Mutating a nanobody against a TIGR02450 family Trp-rich protein

The starting design is a 124-residue nanobody that sits on its target, a TIGR02450 family Trp-rich protein from an unclassified Psychrosphaera, by way of its CDR3 loop. All structures here are models, and every effect on binding is a prediction drawn from them rather than a measurement.

Target sequence: MTSNTTIPNKTASIETLSNVNGVGHCQYNAPKNQVSPKALLNSKWTKVHVTNKEKHFLVTSVTFDEWQNVVECKIEAVISNNEYLLDWRELKQADKWRLGWN

Starting nanobody sequence: QVQLVESGGGLVQAGGSLTLSCVASGRISILNEMGWFRQAPGKEREFVAAIGWSDGSTNYADSVKGRFTISRDDAKNTVYLQMNSLKPEETAVYYCAASLFRPIRFRESSFHYWGQGTQVTVSS

Backbone model:
């Protein structure tokens, strides 16, 4: 009889939640940056995997709704000046973004 | 690596219509915008139309608004450019392009992957 292995959710707590159906194995927690919506404007970022020589970025605009949720976030590649809309939550992904210009 | 392959170019009479297709393959999940540029002989490559991957929003160069329509078929990873009421000055090589992000200004440098191009010739 199998006792329930408490697979210690070595995964993050988030919300990874016990979708335990997958069960029984180590789960990987992706690394995350600490990002606050109120600290987004003028924040500096480095893209981990550089393309088109676009490595360093600046958040140039952040728009909030009446409930203080971010509804629009613009970033600018510093050297090219190309501007992009970005879902700000992508900045939390430390495998794609690092805080600062490094 | 993402690969983009255009098709559908050819010769068409002024006032006629043509549909271009672009099939994306490879690591396409990293793309957030796809679109079309064109380059006439002796001119710089210029933006024609783009479509956002997540919300389907479209953008057009002023010179083609109302005549060209961009659309996509997600099941086939394909973007289409329907070109109506074609003018001789629209003779060019048309390039499919894709961006890792959603550009605010549609510059050549805002797009990170490119097809090899398909010729469109509009005769008078």
């Amino acid at each position: 009889m199998t006792s329930n292995t408490t697979i210690p959710n070595k995964t993050a707590s988030i919300e990874t939640l016990s979708n335990v159906n997958g069960v029984g194995h180590c789960q990987y927690n992706a690394p995350k940056n600490q990002v606050s919506p109120k600290a987004l404007l003028n924040s500096k970022w480095t893209k981990v995997h550089v393309t088109n020589k676009e490595k360093h970025f600046l958040v140039t605009s952040v728009t909030f709704d009446e409930w203080q949720n971010v509804v629009e976030c613009k970033i600018e590649a510093v050297i090219s000046n190309n501007e992009y809309l970005l879902d700000w939550r992508e900045l939390k992904q430390a495998d794609k973004w690092r805080l600062g210009w490094n | 690596q993402v690969q983009l392959v255009e098709s559908g170019g050819g010769l068409v009479q002024a006032g006629g219509s043509l549909t271009l297709s672009c099939v994306a393959s490879g690591r396409i999940s990293i793309l957030n915008e796809m679109g079309w540029f064109r380059q006439a002989p002796g001119k710089e490559r210029e933006f024609v139309a783009a479509i956002g991957w997540s919300d389907g929003s479209t953008n057009y160069a002023d010179s083609v608004k109302g005549r060209f329509t961009i659309s996509r078929d997600d099941a086939k990873n394909t973007v289409y450019l329907q070109m109506n009421s074609l003018k001789p000055e629209e003779t060019a090589v048309y390039y499919c392009a894709a961006s890792l992000f959603r550009p605010i200004r549609f510059r050549e440098s805002s797009f990170h992957y490119w097809g090899q191009g398909t010729q469109v010739t509009v005769s008078s």

Numbering is sequential along each chain and follows no antibody scheme. Nanobody residues R102 and I104 form backbone hydrogen bonds with L85 and E83 in a target strand. Nanobody F101 rests on a largely aromatic patch beside that strand, while residues 107 to 112 gather around the target's N52 and N82. Each candidate mutates the current lead, initially this design, and is compared with it.

The first candidate combines N32D in CDR1 and W53T in CDR2, neither at a steady contact, with P103L and I104V in CDR3. P103 lies against target Y84, and I104 against target K74, E83, Y84 and L85. The set is predicted to impair binding severely, and no reliable pose emerges. Losing proline's rigidity and shortening the isoleucine may unsettle the strand pairing, although no single mutation can be blamed.

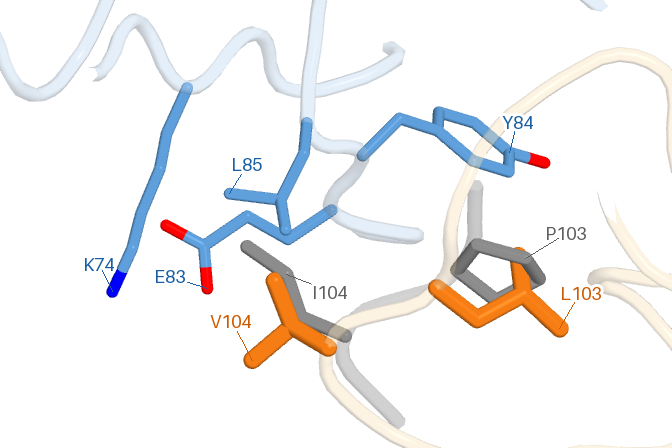
I104V and P103L beside target K74, E83, Y84 and L85, with old side chains gray, new ones orange and target residues blue. Dashes in these pictures mark polar contacts in a single prediction; some don't hold up in repeat predictions, and the text doesn't count them.

R105S and S109T alter an arginine that forms a salt bridge with target E83 and a serine that hydrogen-bonds to target N52 and N82. This candidate scores below the current lead. T109 keeps the serine's bonds, whereas S105 hardly reaches E83, so the lost charge pair is the likelier cause.

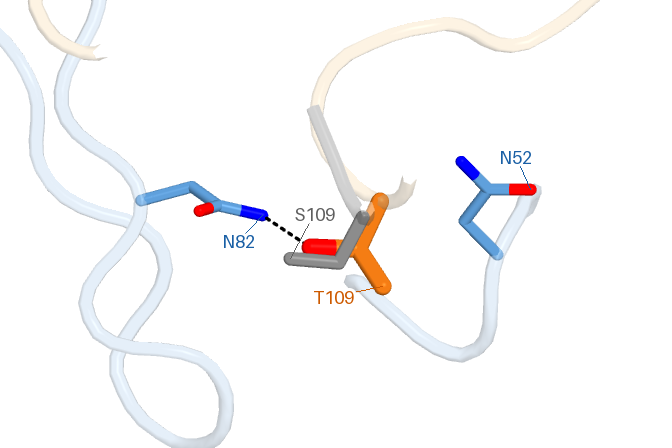
S109T with target N52 and N82.

F101M replaces the ring that rests on target K47, F57, Y84 and W97. It is predicted to improve binding and enters the current lead. Methionine retains the aromatic partners but leaves K47, while nanobody H112 loses its contacts with target E54 and Y84. A flexible side chain may fit the patch more comfortably, though the contacts alone do not explain the gain.

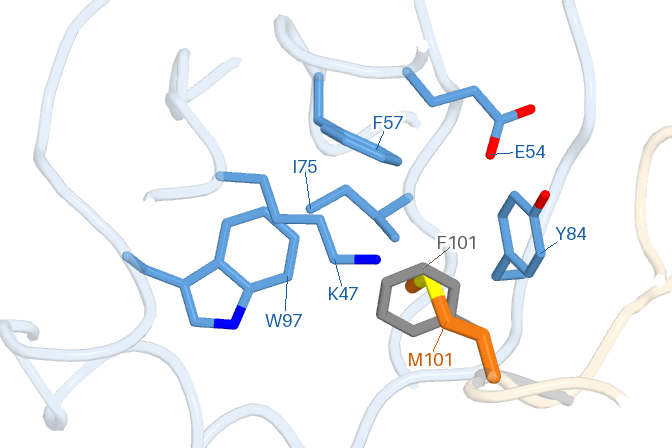
F101M among target K47, F57, Y84 and W97.

Next, M101F restores phenylalanine at that patch, and R107S shortens an arginine that hydrogen-bonds to target N82 and the backbone of S80. The pair ranks far worse, with no dependable pose. Because this is simply the starting design plus R107S, the loss of the pose points to position 107, where serine is probably too short to make the arginine's bonds.

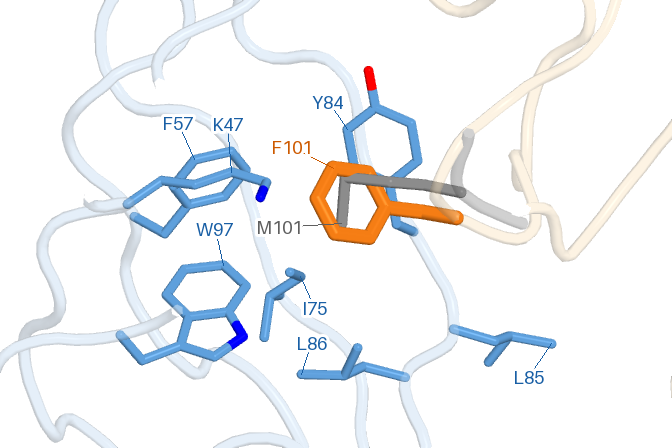
M101F with target F57, Y84 and W97.

Another candidate carries L100N, M101W, R107T and S110N. In the current lead, L100 touches target T51, M101 fills the aromatic patch, R107 bonds to target S80 and N82, and S110 bonds to N82 while lying against Y84. Binding is predicted to weaken sharply, and the model cannot place the nanobody with confidence. Losing R107 may suffice, but crowding by tryptophan or the other mutations could contribute.

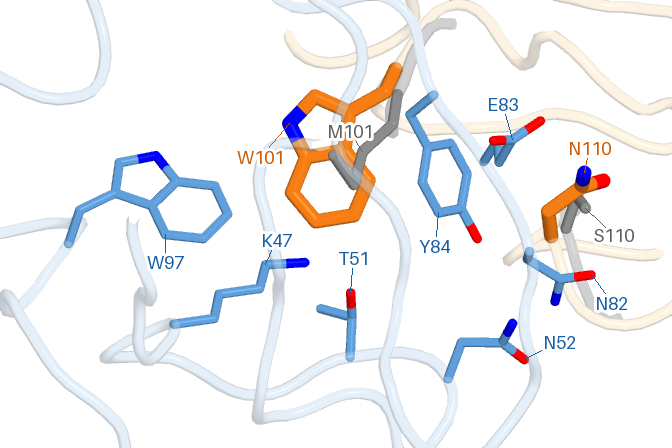
M101W and S110N near target N82, Y84 and W97.

S109E changes only the serine that bonds to target N82 and, through its backbone, to N52. It is predicted to be highly damaging and leaves no credible pose. Since threonine preserved these bonds, glutamate may be too long for this closely fitted polar site.

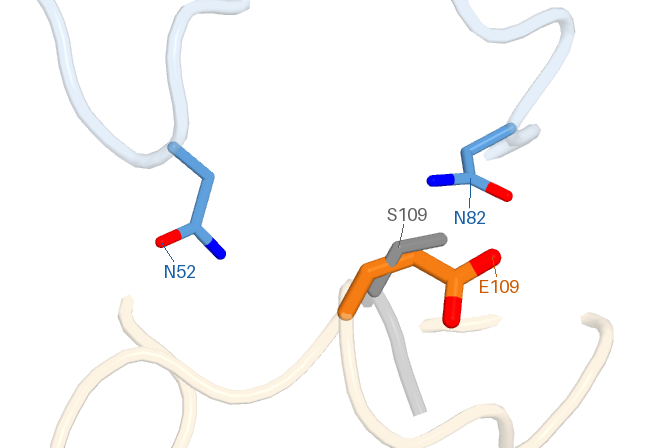
S109E with target N52 and N82.

H112D replaces a histidine that now leans on target N52. The ranking is essentially unchanged, and the current lead stands. Aspartate touches and hydrogen-bonds to target T51, but nanobody F111 loses its backbone bond to N52, so gain and loss may cancel.

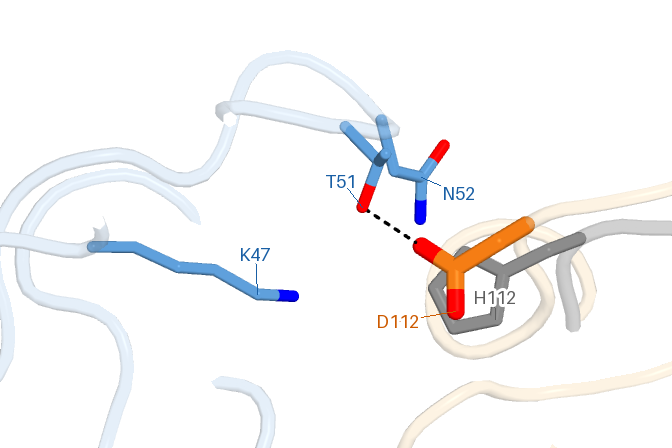
H112D near target K47, T51 and N52.

N32K mutates a CDR1 residue with no steady contact, and F111Y a CDR3 residue whose backbone bonds to target N52. Together they are predicted to strengthen binding, and both are carried forward. K32 forms a salt bridge with E90 in a target helix, while Y111 merely keeps the backbone bond. The new charge pair, an anchor outside CDR3, is the more plausible source of the gain, though neither mutation is tested alone.

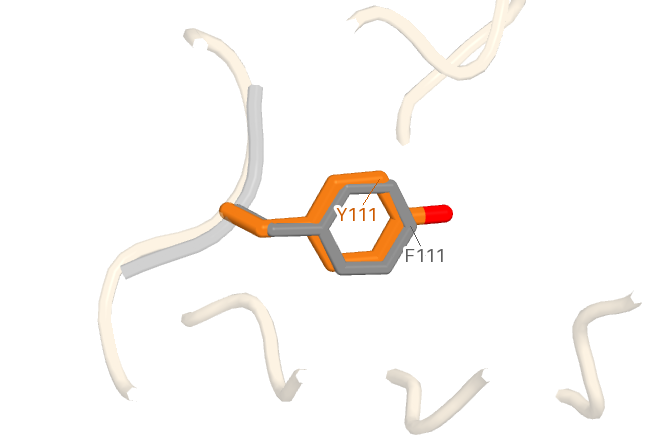
F111Y, with no target residue close enough to be drawn.

R105K and S109D revisit the salt bridge to target E83 and the hydrogen bonds to target N52 and N82. The pair is predicted to be tolerated, ranking about level with the current lead, and is not adopted. Lysine keeps the bridge and aspartate keeps the bonds. This suggests that position 105 mainly needs a positive charge, and that glutamate's difficulty at 109 is length rather than charge.

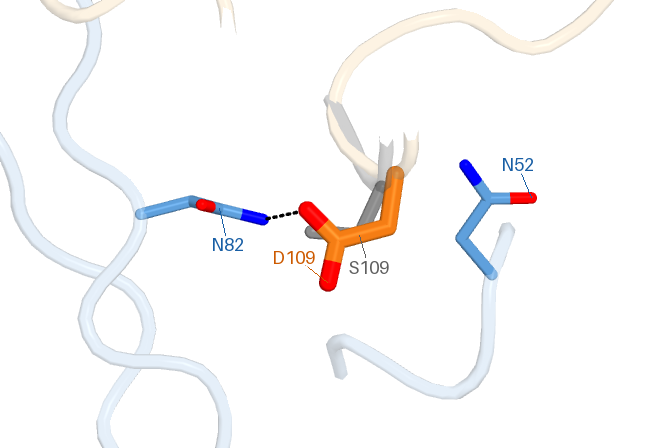
S109D with target N52 and N82.

R102I, P103K, S109R and S110Y come together. R102 pairs with and rests against target L85, P103 and S110 touch target Y84, S109 bonds to target N52, and both serines bond to N82. The candidate scores far below the current lead and has no trustworthy pose. Large side chains probably crowd the serines' sites, although the mutations along the strand may also matter.

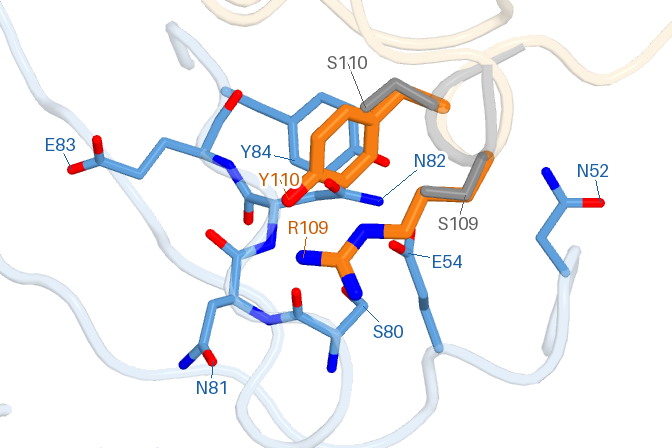
S109R and S110Y, overlaid on the earlier design's pose, near target N52, N82 and Y84.

P103K and R107M remove the proline on target Y84 and the arginine bonded to target S80 and N82. They are predicted to impair binding greatly, again without a reliable pose. Methionine is long but lacks arginine's hydrogen-bond donors, and lysine may loosen a loop that proline holds in shape. Either could account for the result.

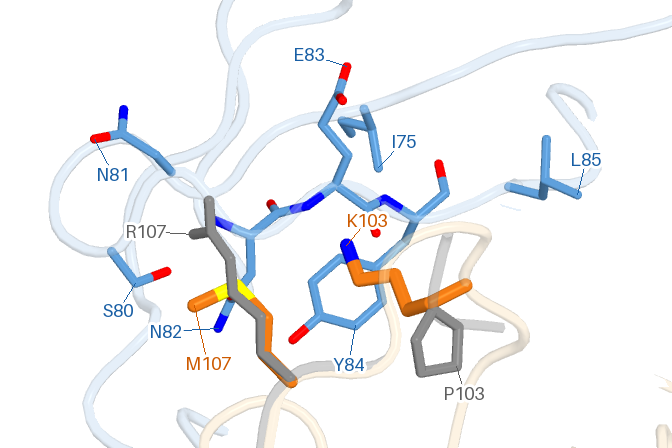
P103K and R107M, overlaid on the earlier design's pose, near target S80, N82 and Y84.

K32R exchanges the lysine paired with target E90 for the other strongly basic residue. Predicted binding is about the same, and lysine stays. Arginine preserves the salt bridge but also comes close to the like-charged target K96. Either base appears able to serve E90.

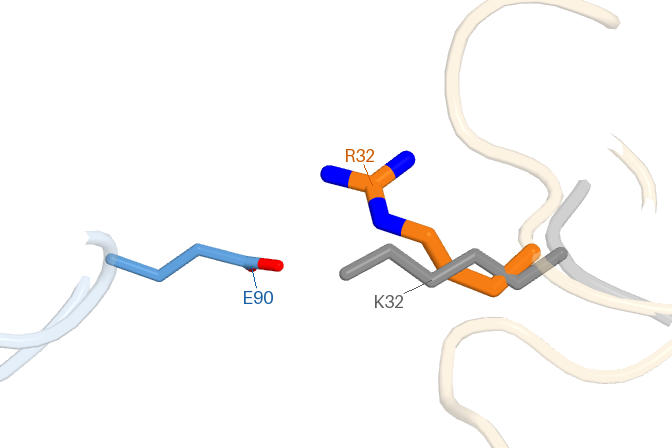
K32R with target E90.

A further candidate joins P103G, I104F, R107S and S109D. The original P103 and I104 lie along the target strand around Y84, while R107 and S109 bond to target N82. It ranks far worse, and its placement is uncertain. R107S is already suspect, and a flexible glycine beside a bulky phenylalanine may further disturb the strand pairing. S109D, tolerated earlier, is the least likely cause.

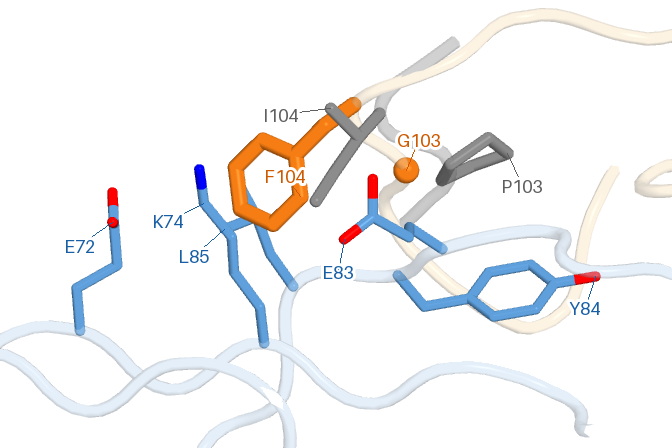
I104F and P103G, overlaid on the earlier design's pose, beside target K74, E83, Y84 and L85.

L100N and Y113G are then combined with R105K and S109D. L100 touches target T51, Y113 has no steady contact, R105 pairs with target E83, and S109 bonds to target N52 and N82. The combination is predicted to be advantageous and becomes the current lead. N100 hydrogen-bonds to target K47, K105 keeps the bridge, D109 keeps the serine's bonds and adds a backbone bond to N82, and G113 makes no lasting contact. As R105K with S109D was neutral before, the gain may come from the polar partner for K47 or from freedom that glycine gives the loop's base.

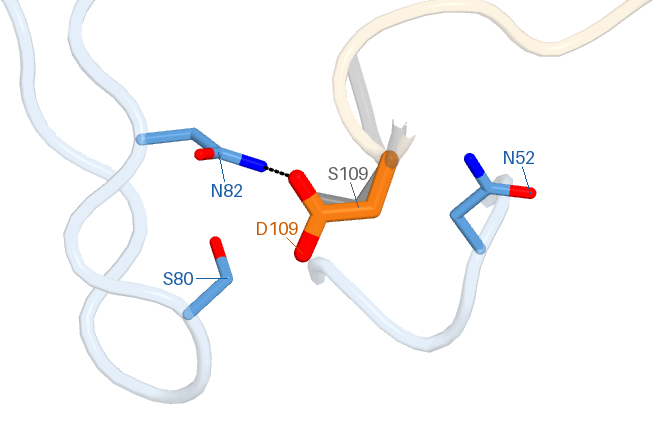
S109D with target N52, S80 and N82.

R107Y and H112V replace residues that, in the current lead, bond to target N82 and touch target T51, respectively. The pair is predicted to weaken binding and is set aside. V112 still touches T51, but Y107 only grazes N82. Nanobody K105 also loses its bridge to target E83, which a new bond from nanobody S110 to target Y84 apparently cannot offset. The arginine may therefore help to position its neighbors.

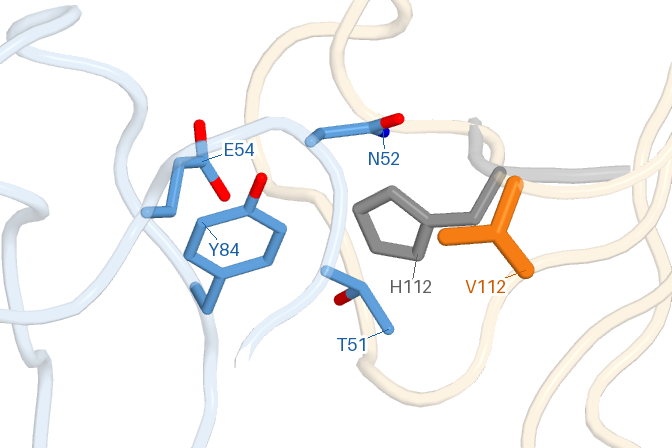
H112V near target T51, N52, E54 and Y84.

M101V, R107W, D109T and H112L alter the methionine on the aromatic patch, the arginine and aspartate bonded to target N82, and the histidine on target T51. This candidate scores far below the current lead, with no convincing pose. Valine may be too short for the patch and tryptophan a poor substitute for arginine, but the effects cannot be separated.

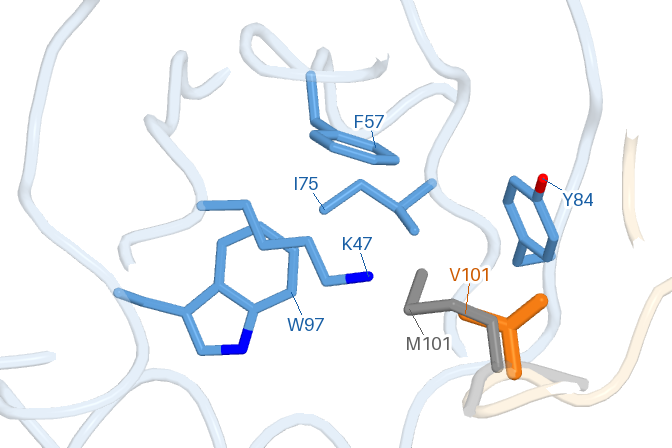
M101V, overlaid on the earlier design's pose, with target F57, Y84 and W97.

The best design overall carries N32K, L100N, F101M, R105K, S109D, F111Y and Y113G. It ranks far better than the start, and its interface is predicted with confidence.

Final nanobody sequence: QVQLVESGGGLVQAGGSLTLSCVASGRISILKEMGWFRQAPGKEREFVAAIGWSDGSTNYADSVKGRFTISRDDAKNTVYLQMNSLKPEETAVYYCAASNMRPIKFREDSYHGWGQGTQVTVSS

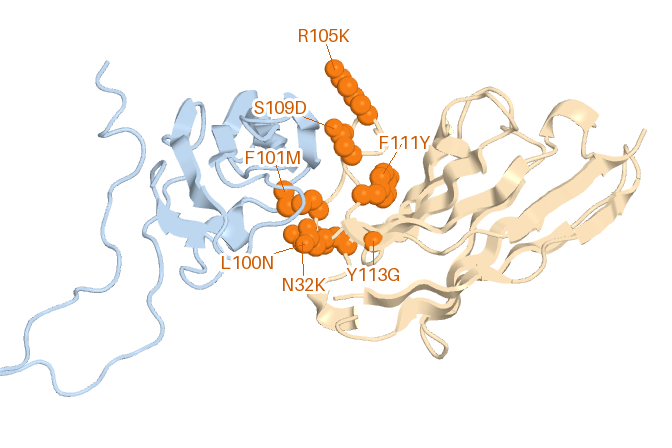
The final complex, with the target pale blue, the nanobody pale orange and side chains that differ from the start as orange spheres.

Against this target, the predictions favor a CDR3 that pairs its backbone with target E83 and L85 and covers Y84. The nanobody's R102, P103 and I104 are best retained, although they were only mutated alongside other residues. At nanobody position 101, flexible, hydrophobic methionine is preferred to phenylalanine on the patch formed by target F57, Y84 and W97. Around this core, the models favor lysine or arginine at 105 and 32, facing target E83 and E90, and asparagine at 100 may help by bonding to target K47. Target N82 and N52 are best met by arginine at 107, serine or aspartate at 109, serine at 110 and the backbone of 111, while position 112 appears more forgiving.

The predictions argue against long side chains at 109, against removing the positive charge at 105, and most consistently against replacing R107, since every candidate lacking that arginine ranks worse than the design it came from.